A binder for this site on an acetyltransferase from Gimesia has to satisfy two kinds of chemistry at once. The target's N-terminal loop offers nonpolar side chains that favor burial, but they lie among charged groups and backbone atoms that need either water or a polar partner. The starting point is a helical minibinder of 94 residues.

Target: MPLPDIRRVKVSRLAIIGAGDLGYSILRLANDIPQYDPVGFFDDTCQNSSVHGLPLLGGLDSIETKWNQGACDAMVIAIGYRHMQFRRELYDRLVSLNIRLANIIHPSVILAKDACIGSGSVLFPGCILDVGSRVGNNCILNAGVTIAHDSAVEDHTICGPGVTLAGFTCVQQSCFLGTHTTIIDHINVAPNITTGAGTVVIKNLTEPALYVGVPARKLKPNIN

Starting design: ETLNQILKRGVRILLPLFRKYAPGFTEAEYQDHLEAVNEIPDEDDEDPEVNLNRLSHLRVFFRYARFYEAKMSPEDRARLAEVRAFIARLEAAQ

The two are predicted to dock like this:
């Protein structure tokens, strides 16, 4: 259990945006990340003065004011896959306000020396980022996600637990990959695509839609 | 009593608890952290960001010590509770 050296380490006060299940998961993740001191939540739906044992700093409309008052040193977006467009819009707003966005990376994550991560991304325990891999801004990689060599996950994308990308793959912006989705090598997944749990992708996915199955197929509406 | 004096008392309470209860926390680590806290001056820093960072360190140490609270004797839990009170005082002063 590594305690930070008070002479050398700056501990950043962290505010978490979103007080639902994802926000609570990120708070608990921070228990293993000594460089962050979680100090509160921003949330529009919580009515209590505290949530998950920390202060409610205010609604989302108070973020700029609280930032300018020095309430925290960094923020992280903890709004999940049900609000993909809002997550992107919120990220863009925070950047326009020059708010520092934390990368929350569990110490068990394996990073190749040349792997790159943008800003505001969350990597849960057991992720592996191989040589030449890239993770963009505002991404959430759940537990055990593997990004193989020369592969990328672009901005605002969420990967469920156990998602595996083979080499030379690209998952473009604002995708949600369901639990245990597997993508073979040299595949591109276009923006705004969702996969169901256990999906196996063997061809490029080019249209915004829900894809399911082995091999992945675009899910047709059940309305006729 | 200055904010640094309160903080140093808190860390000095927590370090023996880590030595007693935290698996893998070595005597060398204990002495290194004790040396670090002893280097903090009694006077608070002019830069409030330095004082806030020190408070965050105490909060992190306390968070990690609480992991072992269930194993602690009643006397040691009371020492942990003293640190909780110190943190509350420091937070109120901000």
């Amino acid at each position: 259990m590594p305690l930070p050296d008070i002479r050398r380490v700056k501990v950043s006060r962290l505010a978490i945006i979103g007080a639902g299940d994802l926000g609570y998961s990120i708070l608990r993740l921070a228990n293993d990340i000594p460089q962050y001191d979680p100090v509160g939540f921003f949330d529009d739906t919580c009515q209590n003065s505290s949530v998950h044992g920390l202060p409610l700093l205010g609604g989302l409309d108070s973020i700029e004011t609280k930032w300018n008052q020095g309430a925290c040193d960094a923020m992280v977006i903890a709004i999940g896959y049900r609000h993909m467009q809002f997550r992107r819009e919120l990220y863009d707003r925070l950047v326009s306000l020059n708010i520092r966005l934390a990368n929350i990376i569990h110490p068990s994550v394996i990073l190749a020396k040349d792997a790159c991560i943008g800003s505001g991304s969350v990597l849960f325990p057991g992720c592996i980022l191989d040589v030449g891999s890239r993770v963009g801004n505002n991404c959430i990689l759940n537990a055990g996600v593997t990004i193989a060599h020369d592969s990328a996950v672009e901005d605002h994308t969420i990967c469920g637990p156990g998602v595996t990308l083979a080499g030379f793959t690209c998952v473009q912006q604002s995708c949600f990959l369901g639990t245990h989705t597997t993508i073979i090598d040299h595949i591109n997944v276009a923006p705004n695509i969702t996969t169901g749990a256990g999906t196996v992708v063997i061809k490029n996915l080019t249209e915004p839609a829900l894809y399911v199955g082995v091999p992945a197929r675009k899910l047709k509406p059940n309305i006729n | 009593e200055t904010l640094n004096q309160i903080l140093k008392r808190g860390v000095r309470i927590l370090l023996p608890l880590f030595r007693k209860y935290a698996p893998g926390f070595t005597e060398a680590e204990y002495q290194d952290h004790l040396e670090a806290v002893n280097e903090i001056p009694d006077e608070d820093d002019e830069d409030p960001e330095v004082n806030l960072n020190r408070l965050s360190h105490l909060r992190v140490f306390f968070r990690y010590a609480r992991f072992y609270e269930a194993k602690m004797s009643p006397e040691d839990r009371a020492r942990l509770a003293e640190v909780r009170a110190f943190i509350a005082r420091l937070e109120a002063a901000q």

All structures and binding effects here are computed, not measured, and may be mistaken.

## Mutant 1

How does H57F/F61M, in the binder's third helix, compare with the starting design?

Result: It ranks lower. Binder H57 lies against target P4, I6, V9 and V11 and hydrogen-bonds to the V9 backbone. Phenylalanine cannot make that bond and keeps only P4 and I6. M61 merely grazes target L3, whereas F61 rests on L3 and P4. Either loss could contribute.

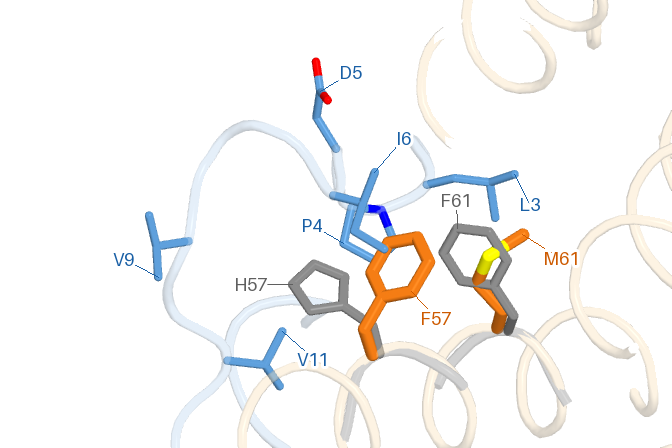
H57F/F61M near target L3, P4, I6 and V9, with old side chains gray, new ones orange and target residues blue. The close-ups each come from a single predicted structure, whose polar contacts are dashed; the text follows the consensus of the predictions, so the two can differ.

## Mutant 2

What follows from H33M/A36R in the second helix, together with R63I in the third?

Result: A much weaker binder is expected, and no reliable complex emerges. Beforehand, binder H33 contacts target L3, A36 sits against target R7, and R63 hydrogen-bonds to the target's A30 backbone. An arginine at 36 may repel R7, and isoleucine cannot supply R63's side-chain bond.

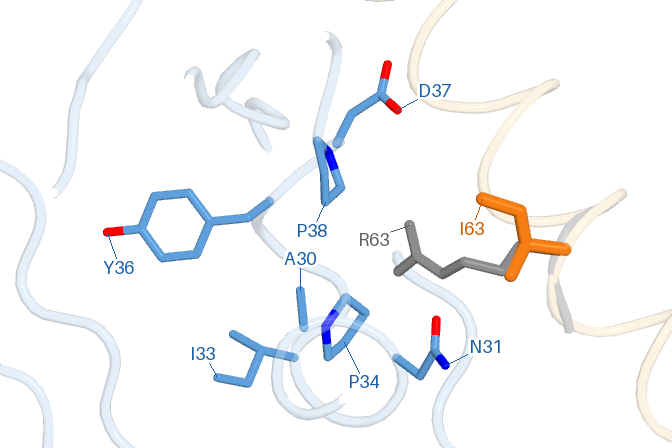
R63I laid onto the earlier design's pose, near target A30, N31 and Y36.

## Mutant 3

Where does L3S/D32N/Y68L rank?

Result: This mutant ranks higher and becomes the best design so far. Binder D32 only brushes target R7, but N32 hydrogen-bonds to both D5 and R7. A neutral amide can donate and accept, which may suit these oppositely charged neighbors. Binder E35 and E49 gain salt bridges to target R7 and R13, although F25 loses its packing and Y64 a backbone bond. Neither S3 nor L68 holds a steady contact.

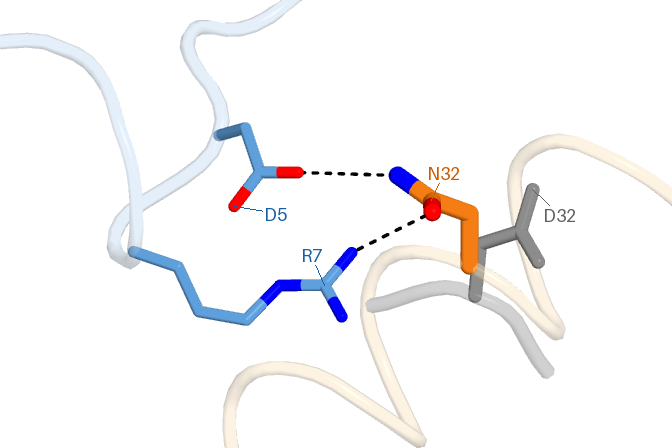
D32N beside target D5 and R7.

## Mutant 4

How does the new design respond to N32S/E35S/L52V?

Result: It is expected to be a weaker binder. The short serines hardly reach the target, so N32's hydrogen bonds and E35's salt bridge to target R7 disappear. Binder V52 sits closer to target R13 than leucine does, but E49 loses its bridge there. The added packing apparently fails to repay the polar losses.

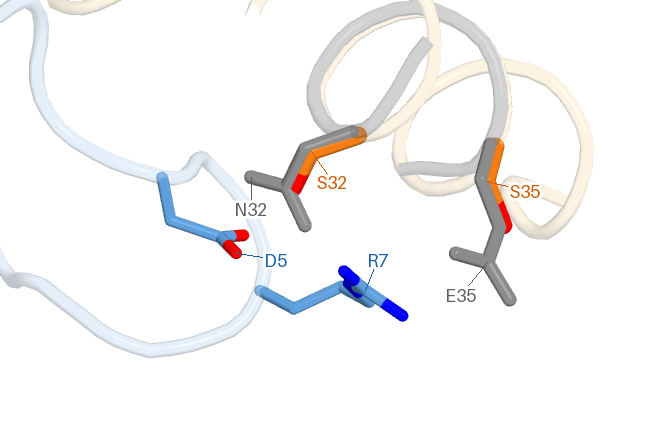
N32S/E35S beside target D5 and R7.

## Mutant 5

What is the effect of N32E/L52W/H57Y?

Result: The ranking drops sharply, and the binder's placement is uncertain. Glutamate would bring negative charge near target D5, which N32 hydrogen-bonds. Tryptophan adds bulk near target R13, and tyrosine may be too large for H57's place along the loop. Any of these could be responsible.

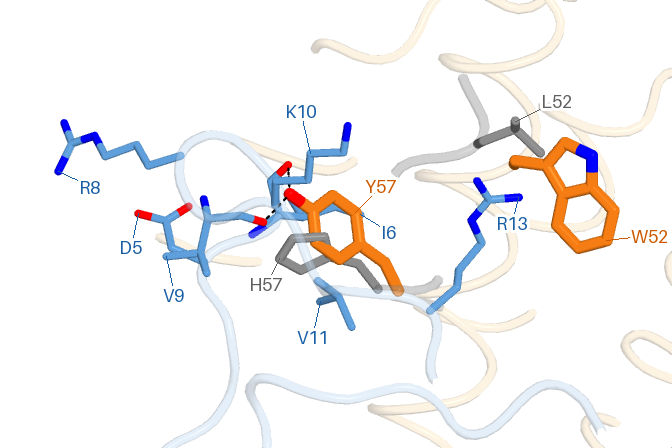
H57Y/L52W near target I6, V9, V11 and R13.

## Mutant 6

How does N32E/A36L/F61M fare?

Result: This one also ranks far lower, without a dependable model of the complex. Binder N32 and A36 both meet target R7, so lengthening both may crowd it, and glutamate again risks repelling D5. The change at 61, which contacts target L3 and P4, cannot be judged separately.

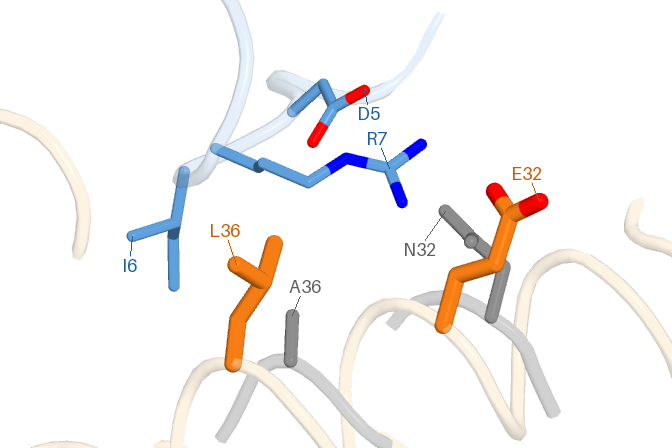
A36L/N32E near target D5, I6 and R7.

## Mutant 7

What do S56R/Y64F, both in the third helix, do to predicted binding?

Result: It becomes much weaker, and no convincing bound arrangement appears. Binder S56 fits against target V11 and D37 and hydrogen-bonds to D37. Arginine complements that charge but may be too big for the space. Phenylalanine retains the ring that Y64 lays on target M1 and L3, making position 56 the likelier cause.

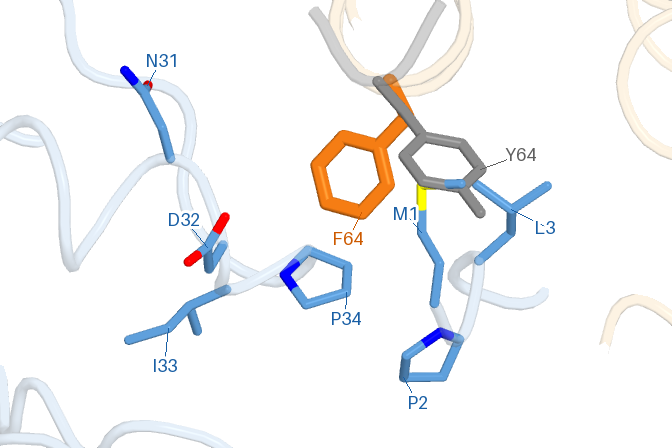
Y64F near target M1, L3, N31 and D32.

## Mutant 8

How does A22G/F61M/F67K compare with the best design so far?

Result: A stronger binder is expected, and these substitutions carry forward. Binder F67 simply rests on target N31, whereas K67 hydrogen-bonds to its backbone and forms a salt bridge with target D32. Lysine plausibly suits this polar helix end better. G22, in a loop, grazes target M1, and M61 keeps L3 but releases P4. Binder F18 and F25 gain packing, and Y64 bonds to the target's D32 backbone. F61M appears in two lower-ranked mutants as well, so its own effect is unresolved.

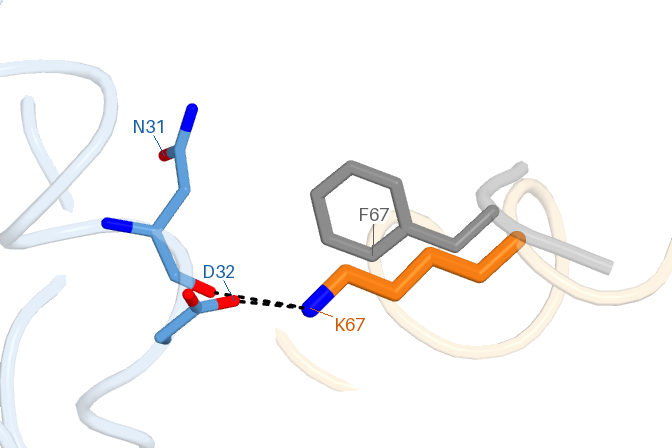
F67K beside target N31 and D32.

## Mutant 9

What happens with E49K/S56T, both in the third helix?

Result: The design ranks far lower. Binder E49 pairs with target R13, despite lying near the like-charged D73, while K49 finds no steady partner. T56 keeps its packing and adds target R13, but loses the D37 hydrogen bond even though it has a hydroxyl. Binder N53 also lets go of target K10 and the V11 backbone, suggesting a disturbance along this stretch.

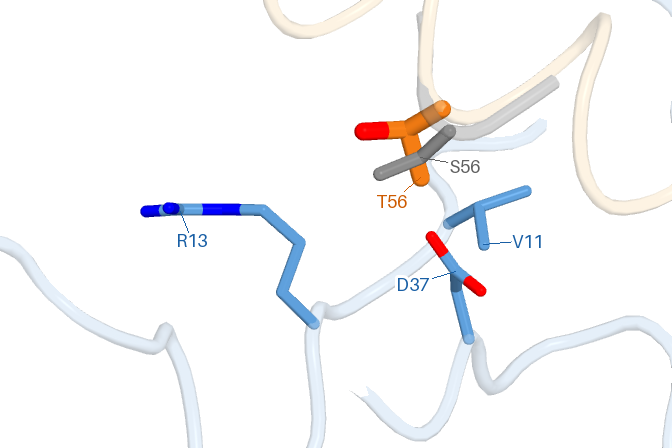
S56T near target V11, R13 and D37.

## Mutant 10

What comes of V11I in the first helix and Q31E in the second?

Result: The pair ranks higher, giving a new best design so far. Neither original residue has a steady target contact. Binder I11 just reaches target I6, and E31 stays clear, so the contacts do little to explain the gain.

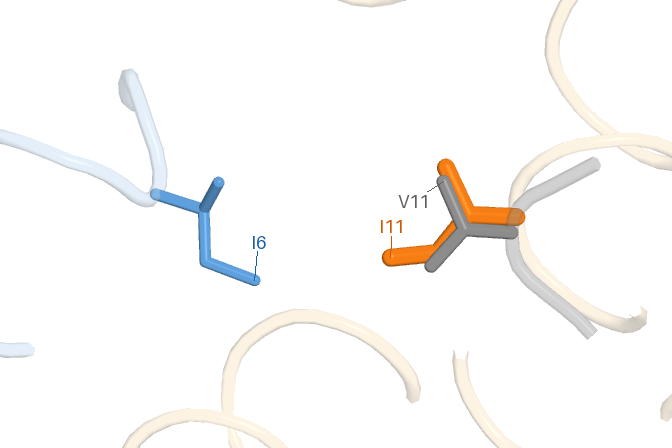
Binder V11I near target I6.

## Mutant 11

How does K71A/A78G, in the third and fourth helices, affect the ranking?

Result: It is essentially unchanged, and the substitutions are not kept. Neither position makes a steady target contact before or after, which fits the outcome.

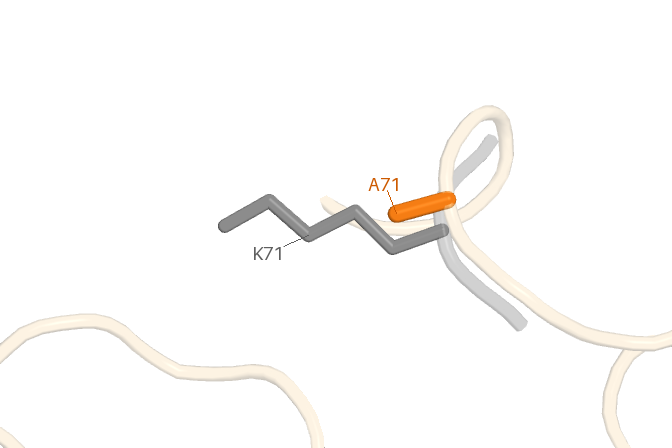
K71A, with no target residue close enough to draw.

## Mutant 12

What is predicted for E49Y/S56F/Y64R?

Result: Much weaker binding is expected, with no trustworthy complex. Tyrosine at 49 cannot form a salt bridge with target R13, and phenylalanine at 56 cannot hydrogen-bond to target D37. Arginine replaces the Y64 ring that covers target M1, L3 and P34, a largely nonpolar patch probably ill suited to a charge.

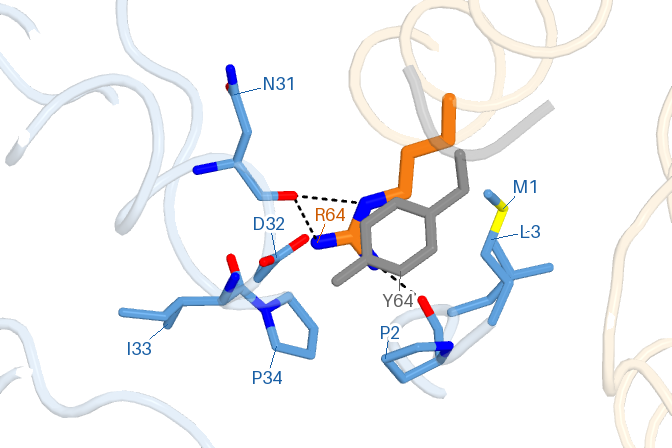
Y64R near target M1, L3, D32 and P34.

## Mutant 13

Where does E29D/H57Y/V60I stand?

Result: It falls well below the best design so far. Binder Y57 bonds to the target's P4 backbone and contacts P4, D5 and I6, but abandons V9 and V11. I60 trades target P34 for P4 and V11, D29 loses a faint touch on target M1, and binder I40 leaves target I6. The new contacts seem a poor replacement for histidine's fit.

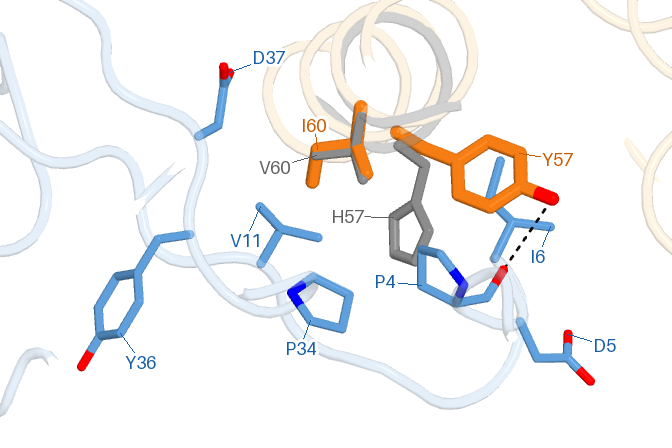
H57Y/V60I near target P4, I6, V11 and D37.

## Mutant 14

How does R54Y/S56V/H57F turn out?

Result: It is expected to be a far weaker binder, and its position on the target is unresolved. Binder R54 originally lies against target I6. Valine and phenylalanine cannot reproduce the side-chain hydrogen bonds of S56 to target D37 and H57 to the V9 backbone, a likely cost.

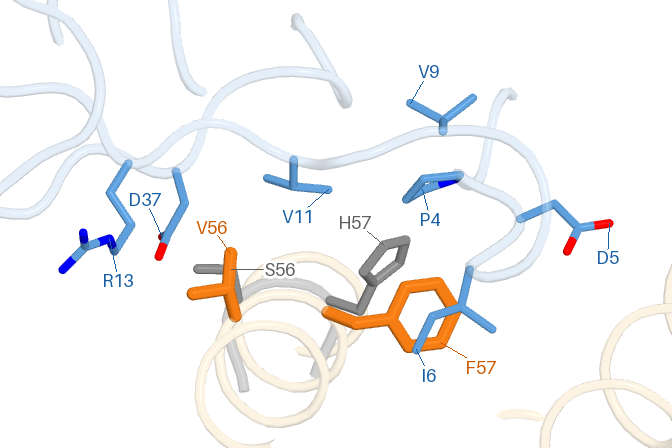
H57F/S56V near target I6, V9, V11 and D37.

## Mutant 15

What does A36L/H57Y/K67E change?

Result: The mutant ranks much lower. Binder E67 puts negative charge beside target D32, where lysine makes a salt bridge, and Y57 again loses target V9 and V11. L36 adds contact with target D5, but binder N32 loses its bond to R7 and Y64 its backbone bond. Repulsion and lost hydrogen bonds plausibly combine.

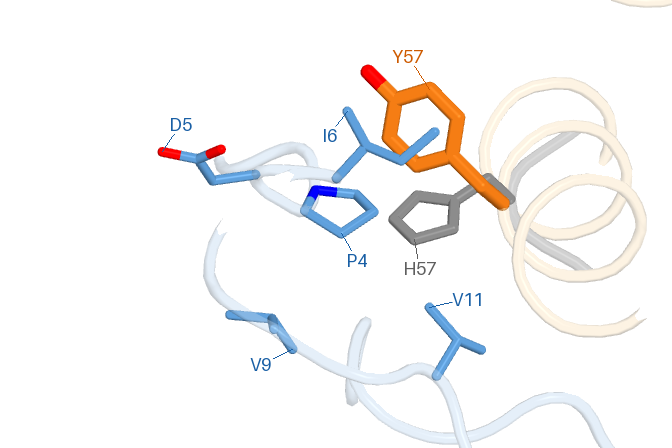
H57Y near target P4, I6, V9 and V11.

## The resulting design

Mutant 10 is the best overall. It carries L3S/V11I/A22G/Q31E/D32N/F61M/F67K/Y68L, ranks far higher than the start and has a confidently predicted interface.

Final design: ETSNQILKRGIRILLPLFRKYGPGFTEAEYENHLEAVNEIPDEDDEDPEVNLNRLSHLRVMFRYARKLEAKMSPEDRARLAEVRAFIARLEAAQ

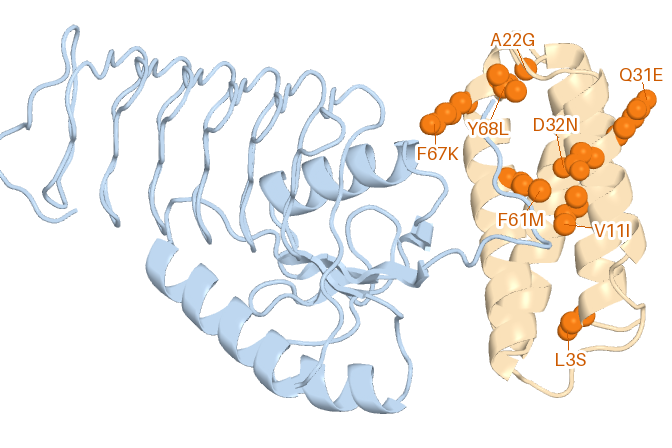
The final complex, with the target pale blue, the binder pale orange and side chains that differ from the start as orange spheres.

## What the predictions favor

The binder's third helix carries much of the interface. The predictions favor histidine at 57, bonded to the target's V9 backbone, and a small serine at 56, bonded to target D37. Every mutant replacing either ranks lower, though always with other substitutions present. Binder N53 and R63 hold further backbone atoms, while F18, F25, H33 and Y64 cover target L3 and its surroundings.

Around this core, the favored side chains complement the target's charges. Binder E35 and E39 pair with target R7, with neutral N32 and small A36 alongside. Binder E49 meets target R13, R59 meets D37, and K67 meets D32. The predictions argue against extra bulk at 36, 56 and 57, reversing the charges at 49 and 67, and trading hydrogen bonds for more nonpolar contact.